The target was the ester cyclase from the Enterobacter cloacae complex.

Target sequence: FIQQSPLAVNFIDKTPPEGRKQGPEGAILASRAFRTAVPDLRCDVEQMIISGNRVVSHLHFHGTFTGTFGELKGKGQKIDFIATDIYEINDGKIVANWHIEDNLTLMKQLGAL

Starting minibinder sequence: MSESEKRKIELKVLAANAVFDKEGHEPDDEEVKSFLEKLEKRLKEALEGDPSDEEVEKIRKMVDELERKIVEAQ

The predicted pose of the binder on its target:
Amino acid sequence: FIQQSPLAVNFIDKTPPEGRKQGPEGAILASRAFRTAVPDLRCDVEQMIISGNRVVSHLHFHGTFTGTFGELKGKGQKIDFIATDIYEINDGKIVANWHIEDNLTLMKQLGAL
Amino acid sequence: MSESEKRKIELKVLAANAVFDKEGHEPDDEEVKSFLEKLEKRLKEALEGDPSDEEVEKIRKMVDELERKIVEAQ
Repeated sequence: FIQQSPLAVNFIDKTPPEGRKQGPEGAILASRAFRTAVPDLRCDVEQMIISGNRVVSHLHFHGTFTGTFGELKGKGQKIDFIATDIYEINDGKIVANWHIEDNLTLMKQLGAL
Repeated sequence: MSESEKRKIELKVLAANAVFDKEGHEPDDEEVKSFLEKLEKRLKEALEGDPSDEEVEKIRKMVDELERKIVEAQ
């Protein structure tokens, strides 16, 4: 199951940031970029609501910005922000995602504001 | 939707979180690889059966532990 990705081959990011590649690779690359910035990143699933073929996950991310994010270099800033994912499930796979995060908090923590 | 179906959907989301951790860090540590294999086996067995709330919670804790092991291996 983990080796057989839970993301469908035709996975669609419904809220893509600028430059996001569609399909499972886009999500994986985004995860990799953020974990390069925050090598100790932890993601806690605080709530999960399942209704039909939709899942809402309320997430709490925390860690320390010690790596690199784009041109920004970490100085040990605390990372502590929330996000929400809405997943659409089809045939036992995640086929779509709507993602929102507290970008103001995150950008302040990264030193991008 | 049955409770078993809801628990299996939760397990699929937890599996996605594990994939993001594994692929995000690409760990090359034998303890991490061994733990991942154990987690994968437990996930497969739960998804093929009728997982209880306790089984889902155990798998959630294993996904959290995988995250810790990956961080420690860096």

All structures and outcomes were computed, not measured, so each verdict on binding is a prediction from a modeled interface.

The first binder mutant, p.Val71Lys, ranked worse than its parent, the starting design. In helix 3, Val71 had rested against the target's Asp40. Lysine could in principle pair with that acid, but the mutant gave no reliable model of the complex, so the complementary charge was apparently no replacement for a compact side chain.

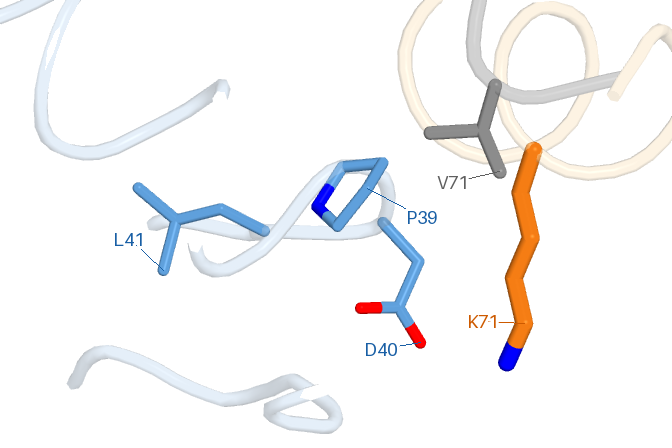
The p.Val71Lys site, with the old side chain in gray, the new one in orange, and target residues Pro39, Asp40 and Leu41 in blue. Here and below, any dashes link polar atoms that lie close in one sampled model; some don't hold up in repeat predictions, and the text doesn't count them.

The substitution p.Glu26Asp left the ranking about the same and was not kept. Glu26, in the loop after helix 1, had formed a salt bridge with the target's Arg32. Aspartate, one methylene shorter, made no consistent contact with the target, which suggested that this bridge contributed little.

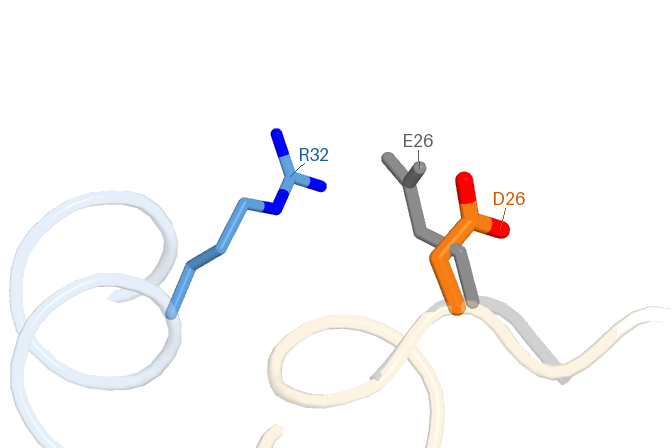
The p.Glu26Asp substitution beside target Arg32.

Back in helix 3, p.Val71Met was expected to reduce affinity. Valine had touched the target's Asp40, whereas the methionine mutant could not be placed with confidence. Since lysine had also fared worse, the position seemed to disfavor long, flexible side chains, charged or not.

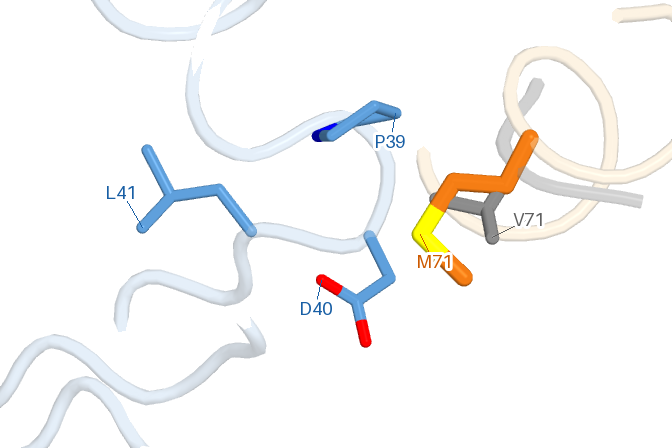
The p.Val71Met substitution with target Pro39, Asp40 and Leu41.

With p.Glu26Leu, the design ranked worse. Leucine could not reproduce glutamate's salt bridge to the target's Arg32, and its own contacts were uncertain. Aspartate had lost that bridge without penalty, so the likelier problem was a hydrophobic group in a loop beside a charged residue.

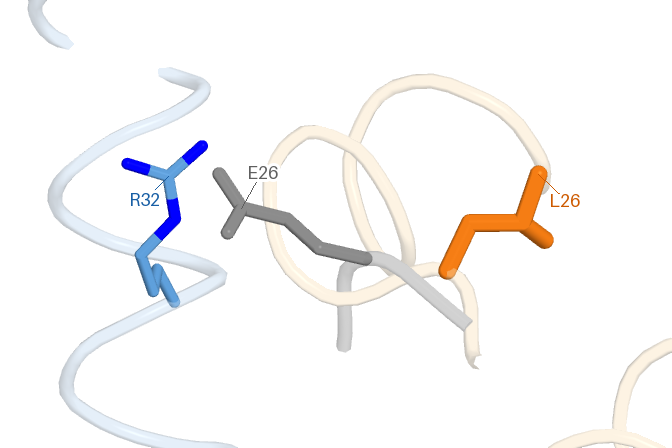
The p.Glu26Leu mutant laid onto the parent's pose, near target Arg32.

The p.Ala16Gly mutant ranked worse than the parent. Ala16 in helix 1 had set its methyl group against the target's Pro6, and no dependable pose emerged without it. Glycine both removes that group and tends to destabilize helices, and either effect could have been responsible.

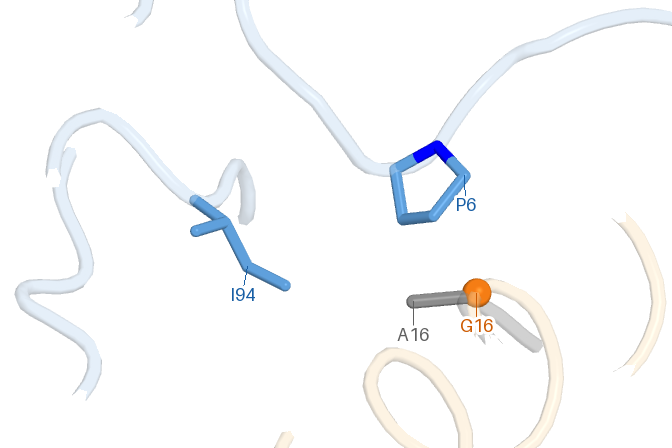
The p.Ala16Gly substitution with target Pro6 and Ile94.

In helix 2, p.Leu43Phe ranked far better and became the parent. Leucine had reached only the target's Phe1, while phenylalanine lay against both Phe1 and Ile2. The larger aromatic ring probably covered more of this hydrophobic end of the target chain. The salt bridge from binder Glu26 to target Arg32 disappeared, another sign that it was dispensable.

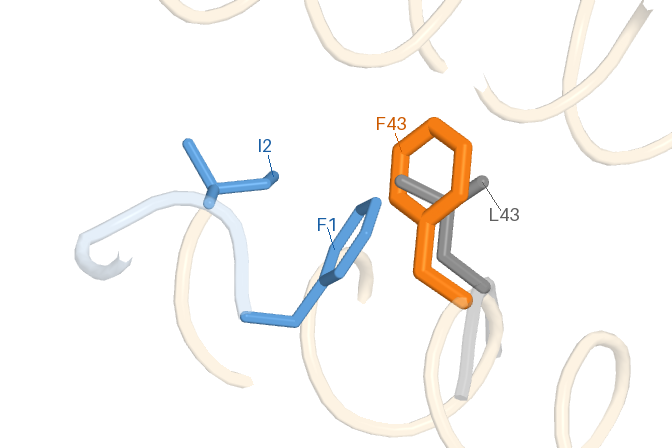
The p.Leu43Phe substitution with target Phe1 and Ile2.

On this new parent, p.Glu40Ile was expected to reduce affinity sharply. Glu40, also in helix 2, had leaned on the target's Ile2. A hydrophobic replacement might seem suited to that neighbor, yet the mutant had no trustworthy binding geometry, and the old contact alone did not explain the loss.

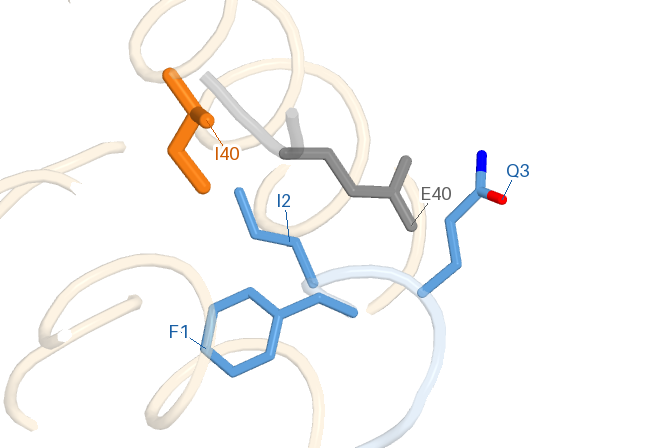
The p.Glu40Ile mutant overlaid on the parent's pose, with target Phe1, Ile2 and Gln3.

The helix 1 substitution p.Ile9Gln ranked better and was carried forward. Isoleucine had nestled against the target's Ile50 and Ile89. Glutamine kept both, reached target Val55 and hydrogen bonded to the backbone of target Gly52. Its methylenes plausibly preserved the packing while its amide added a polar anchor. Elsewhere, binder Glu26 regained its bridge to target Arg32, while binder Ala15, Phe43 and Leu47 lost contact with target Phe1, so the effect may not have been purely local.

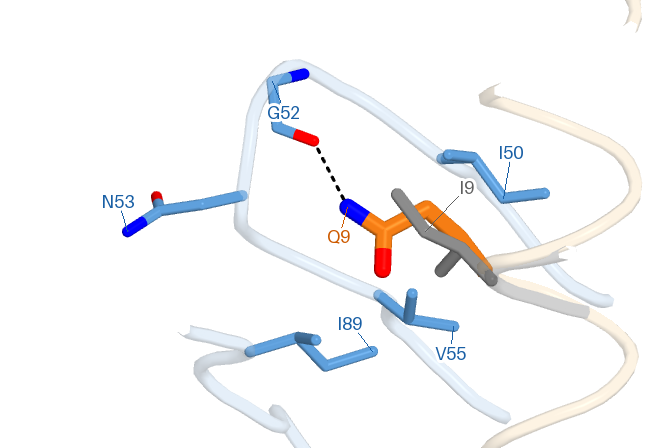
The p.Ile9Gln substitution among target Ile50, Gly52, Asn53, Val55 and Ile89.

Introducing p.Gly24Val made the design rank far worse. Near the end of helix 1, Gly24 had only grazed the target's Ser31, Arg32 and Arg35, and the valine mutant yielded no credible pose. A branched side chain may have crowded the target's helix or strained a backbone shape that suited glycine.

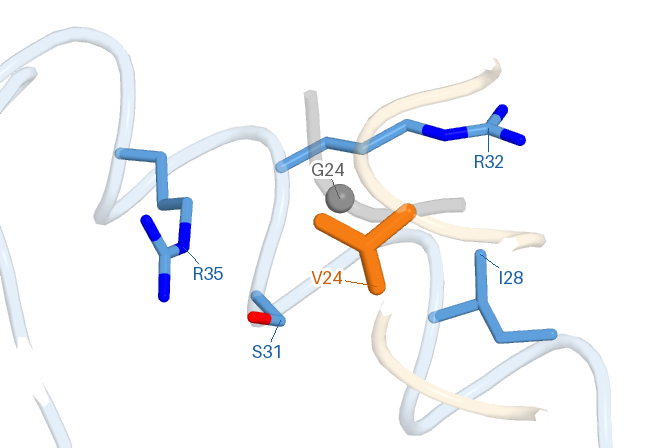
The p.Gly24Val substitution with target Ile28, Ser31, Arg32 and Arg35.

A large drop in affinity was predicted for p.Glu40Val. In the current parent, Glu40 contacted the target's Phe1 and Ile2, but valine's placement was unresolved. Like isoleucine, valine removed the charge and branched close to the backbone, so these mutants could not separate the two effects.

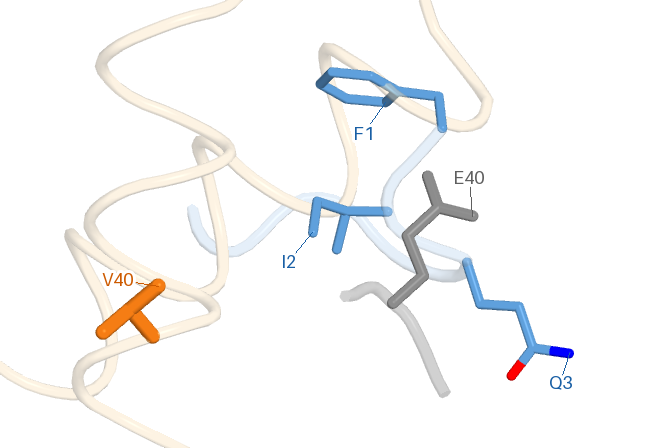
The p.Glu40Val mutant set onto the parent's pose, with target Phe1, Ile2 and Gln3.

The p.Ala16Leu mutant ranked about level with the parent, which was retained. Alanine had by now only brushed the target's Pro6 and Ile94, whereas leucine engaged both, along with Leu7 and Tyr87. Meanwhile, binder Phe20 gained contact with target Ile28 but lost target Leu7 and its backbone hydrogen bond to target Ser31. The added packing may have been offset by disturbing this neighbor.

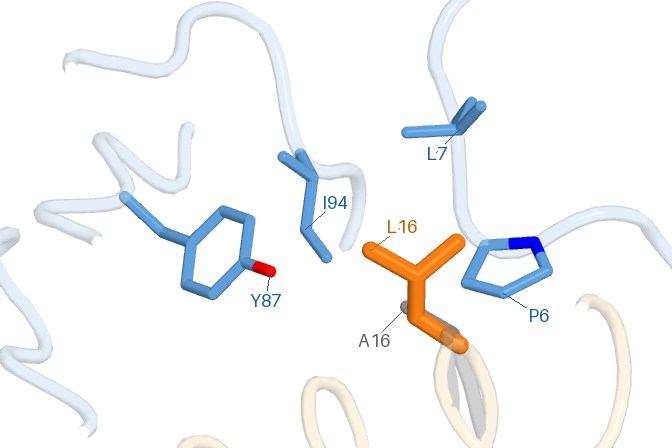
The p.Ala16Leu substitution among target Pro6, Leu7, Tyr87 and Ile94.

With p.Glu10Asp, the binder ranked far worse. Glu10 in helix 1 had lain against the target's Met48, and the mutant could not be reliably positioned. Because the charge was unchanged, aspartate's shorter reach or weaker helix preference was the more plausible cause.

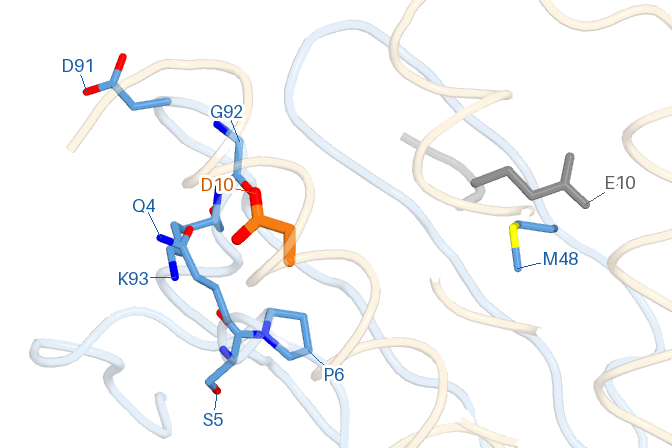
The p.Glu10Asp mutant laid onto the parent's pose, with target residues including Pro6, Met48 and Lys93.

The substitution p.Phe20Thr was expected to reduce affinity greatly. From helix 1, Phe20 had fitted among the target's Leu7, Ala27 and Ser31, with a backbone hydrogen bond to Ser31. Threonine gave no convincing complex, probably because a small polar side chain could not fill the ring's largely hydrophobic site.

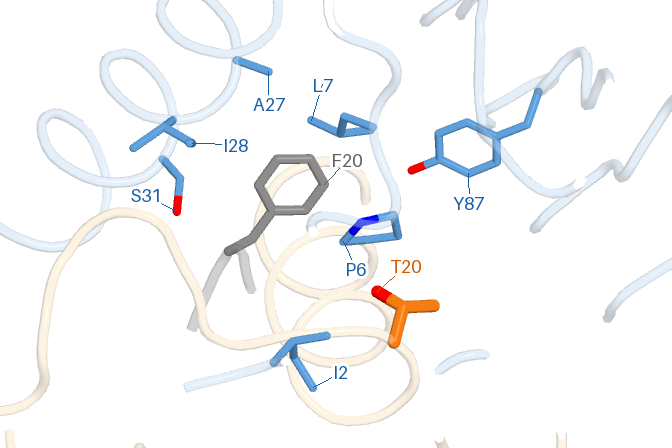
The p.Phe20Thr mutant overlaid on the parent's pose, with target residues including Leu7, Ala27, Ile28 and Ser31.

Next, p.Glu40Leu ranked far worse. Where glutamate had met the target's Phe1 and Ile2, leucine's contacts could not be established. Leucine sits comfortably in helices, so branching near the backbone could not explain all the losses at this position.

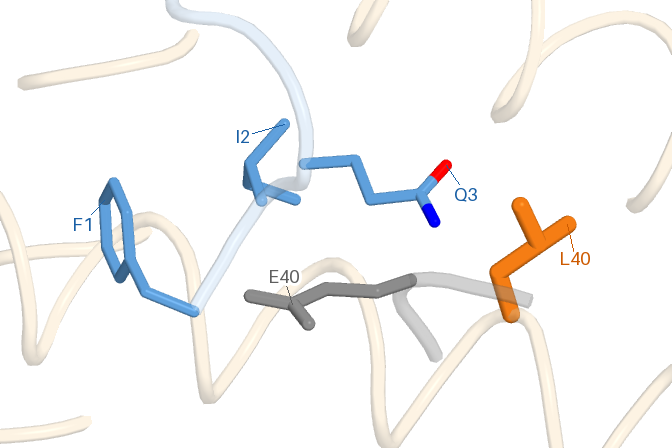
The p.Glu40Leu mutant placed on the parent's pose, with target Phe1, Ile2 and Gln3.

At the same position, p.Glu40Thr also ranked far worse, with no secure pose to compare against glutamate's packing on the target's Phe1 and Ile2. A small polar residue thus did not suffice either. Together, these substitutions pointed to a need for glutamate's length, its charge or both.

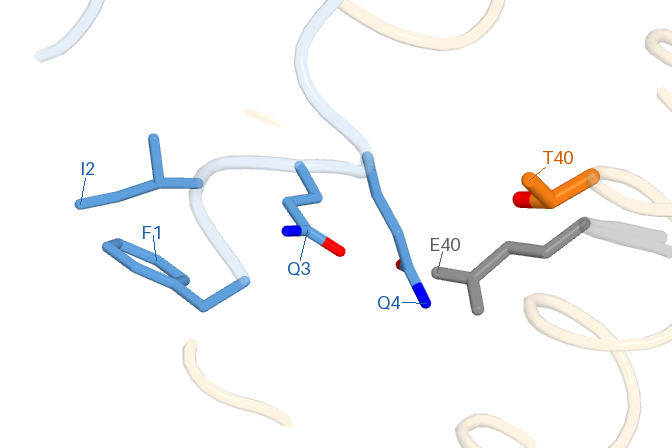
The p.Glu40Thr substitution with target Phe1, Ile2, Gln3 and Gln4.

In helix 1, p.Lys12Arg was expected to enhance affinity, and this mutant became the parent. Lysine had touched the target's Gly92 and hydrogen bonded to its backbone. Arginine preserved both interactions and also reached target Ile89, so the larger side chain probably added packing without sacrificing the hydrogen bond donor.

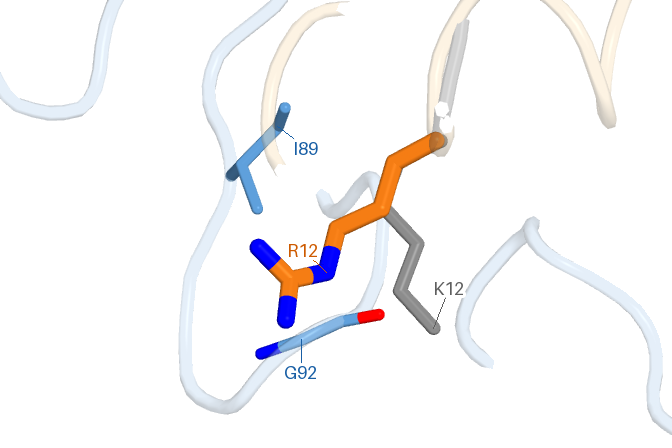
The p.Lys12Arg substitution with target Ile89 and Gly92.

The p.Lys22Leu mutant ranked far worse. Lys22 in helix 1 had rested on the target's Phe1, but leucine held no lasting target contact. Binder His25 also parted from target Arg35, and binder Glu26 from target Arg32, while binder Glu67 gained a salt bridge to target Arg35. Leucine may have lacked lysine's reach and unsettled the surrounding interface.

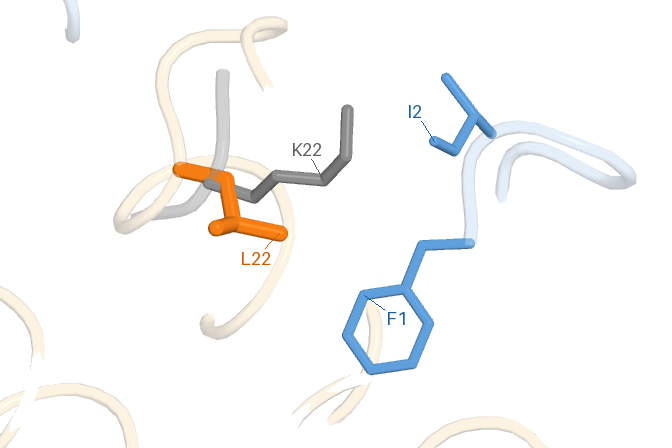
The p.Lys22Leu substitution with target Phe1 and Ile2.

The best design overall was p.Ile9Gln/p.Lys12Arg/p.Leu43Phe, which ranked far better than the start and had a confidently predicted interface.

Final sequence: MSESEKRKQELRVLAANAVFDKEGHEPDDEEVKSFLEKLEKRFKEALEGDPSDEEVEKIRKMVDELERKIVEAQ

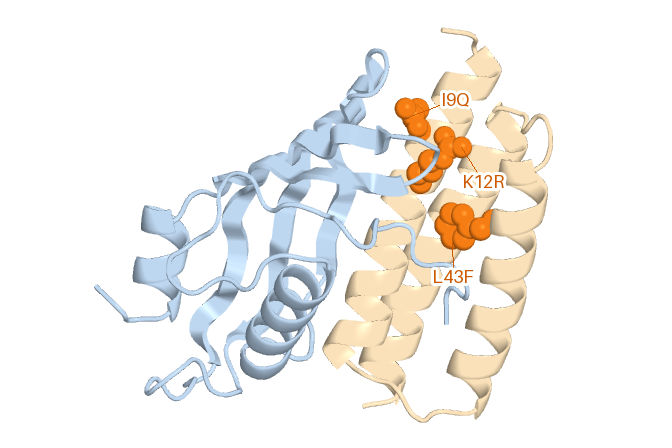
The whole final complex, with the target in pale blue, the binder in pale orange and the side chains that differ from the start as orange spheres.

Overall, the predictions favored a binder whose helix 1 covered the target's hydrophobic strand residues and bonded to the adjoining loop backbones. Binder Gln9 and Arg12 did both, packing on target Ile89 and hydrogen bonding to target Gly52 and Gly92, respectively. Binder Glu10 and the untested Val13 covered target Met48. Further along, the models favored an aromatic ring at binder position 20 against target Leu7, Ala27 and Ser31.

At the start of the target chain, the preferred binder residues were Phe43 against Ile2, Lys22 against Phe1, and Glu40, which in the final model hydrogen bonded to the backbone of target Gln3. Binder position 16 accepted alanine or leucine, position 26 accepted either acid, and position 71 did best with compact valine.

The predictions argued against shortening binder Glu10 or Phe20, placing glycine at 16 or valine at 24, lengthening Val71, putting leucine at 22 or 26, and exchanging Glu40 for an aliphatic residue or threonine. Even beside hydrophobic target residues, a long polar side chain often ranked better than a hydrophobic one.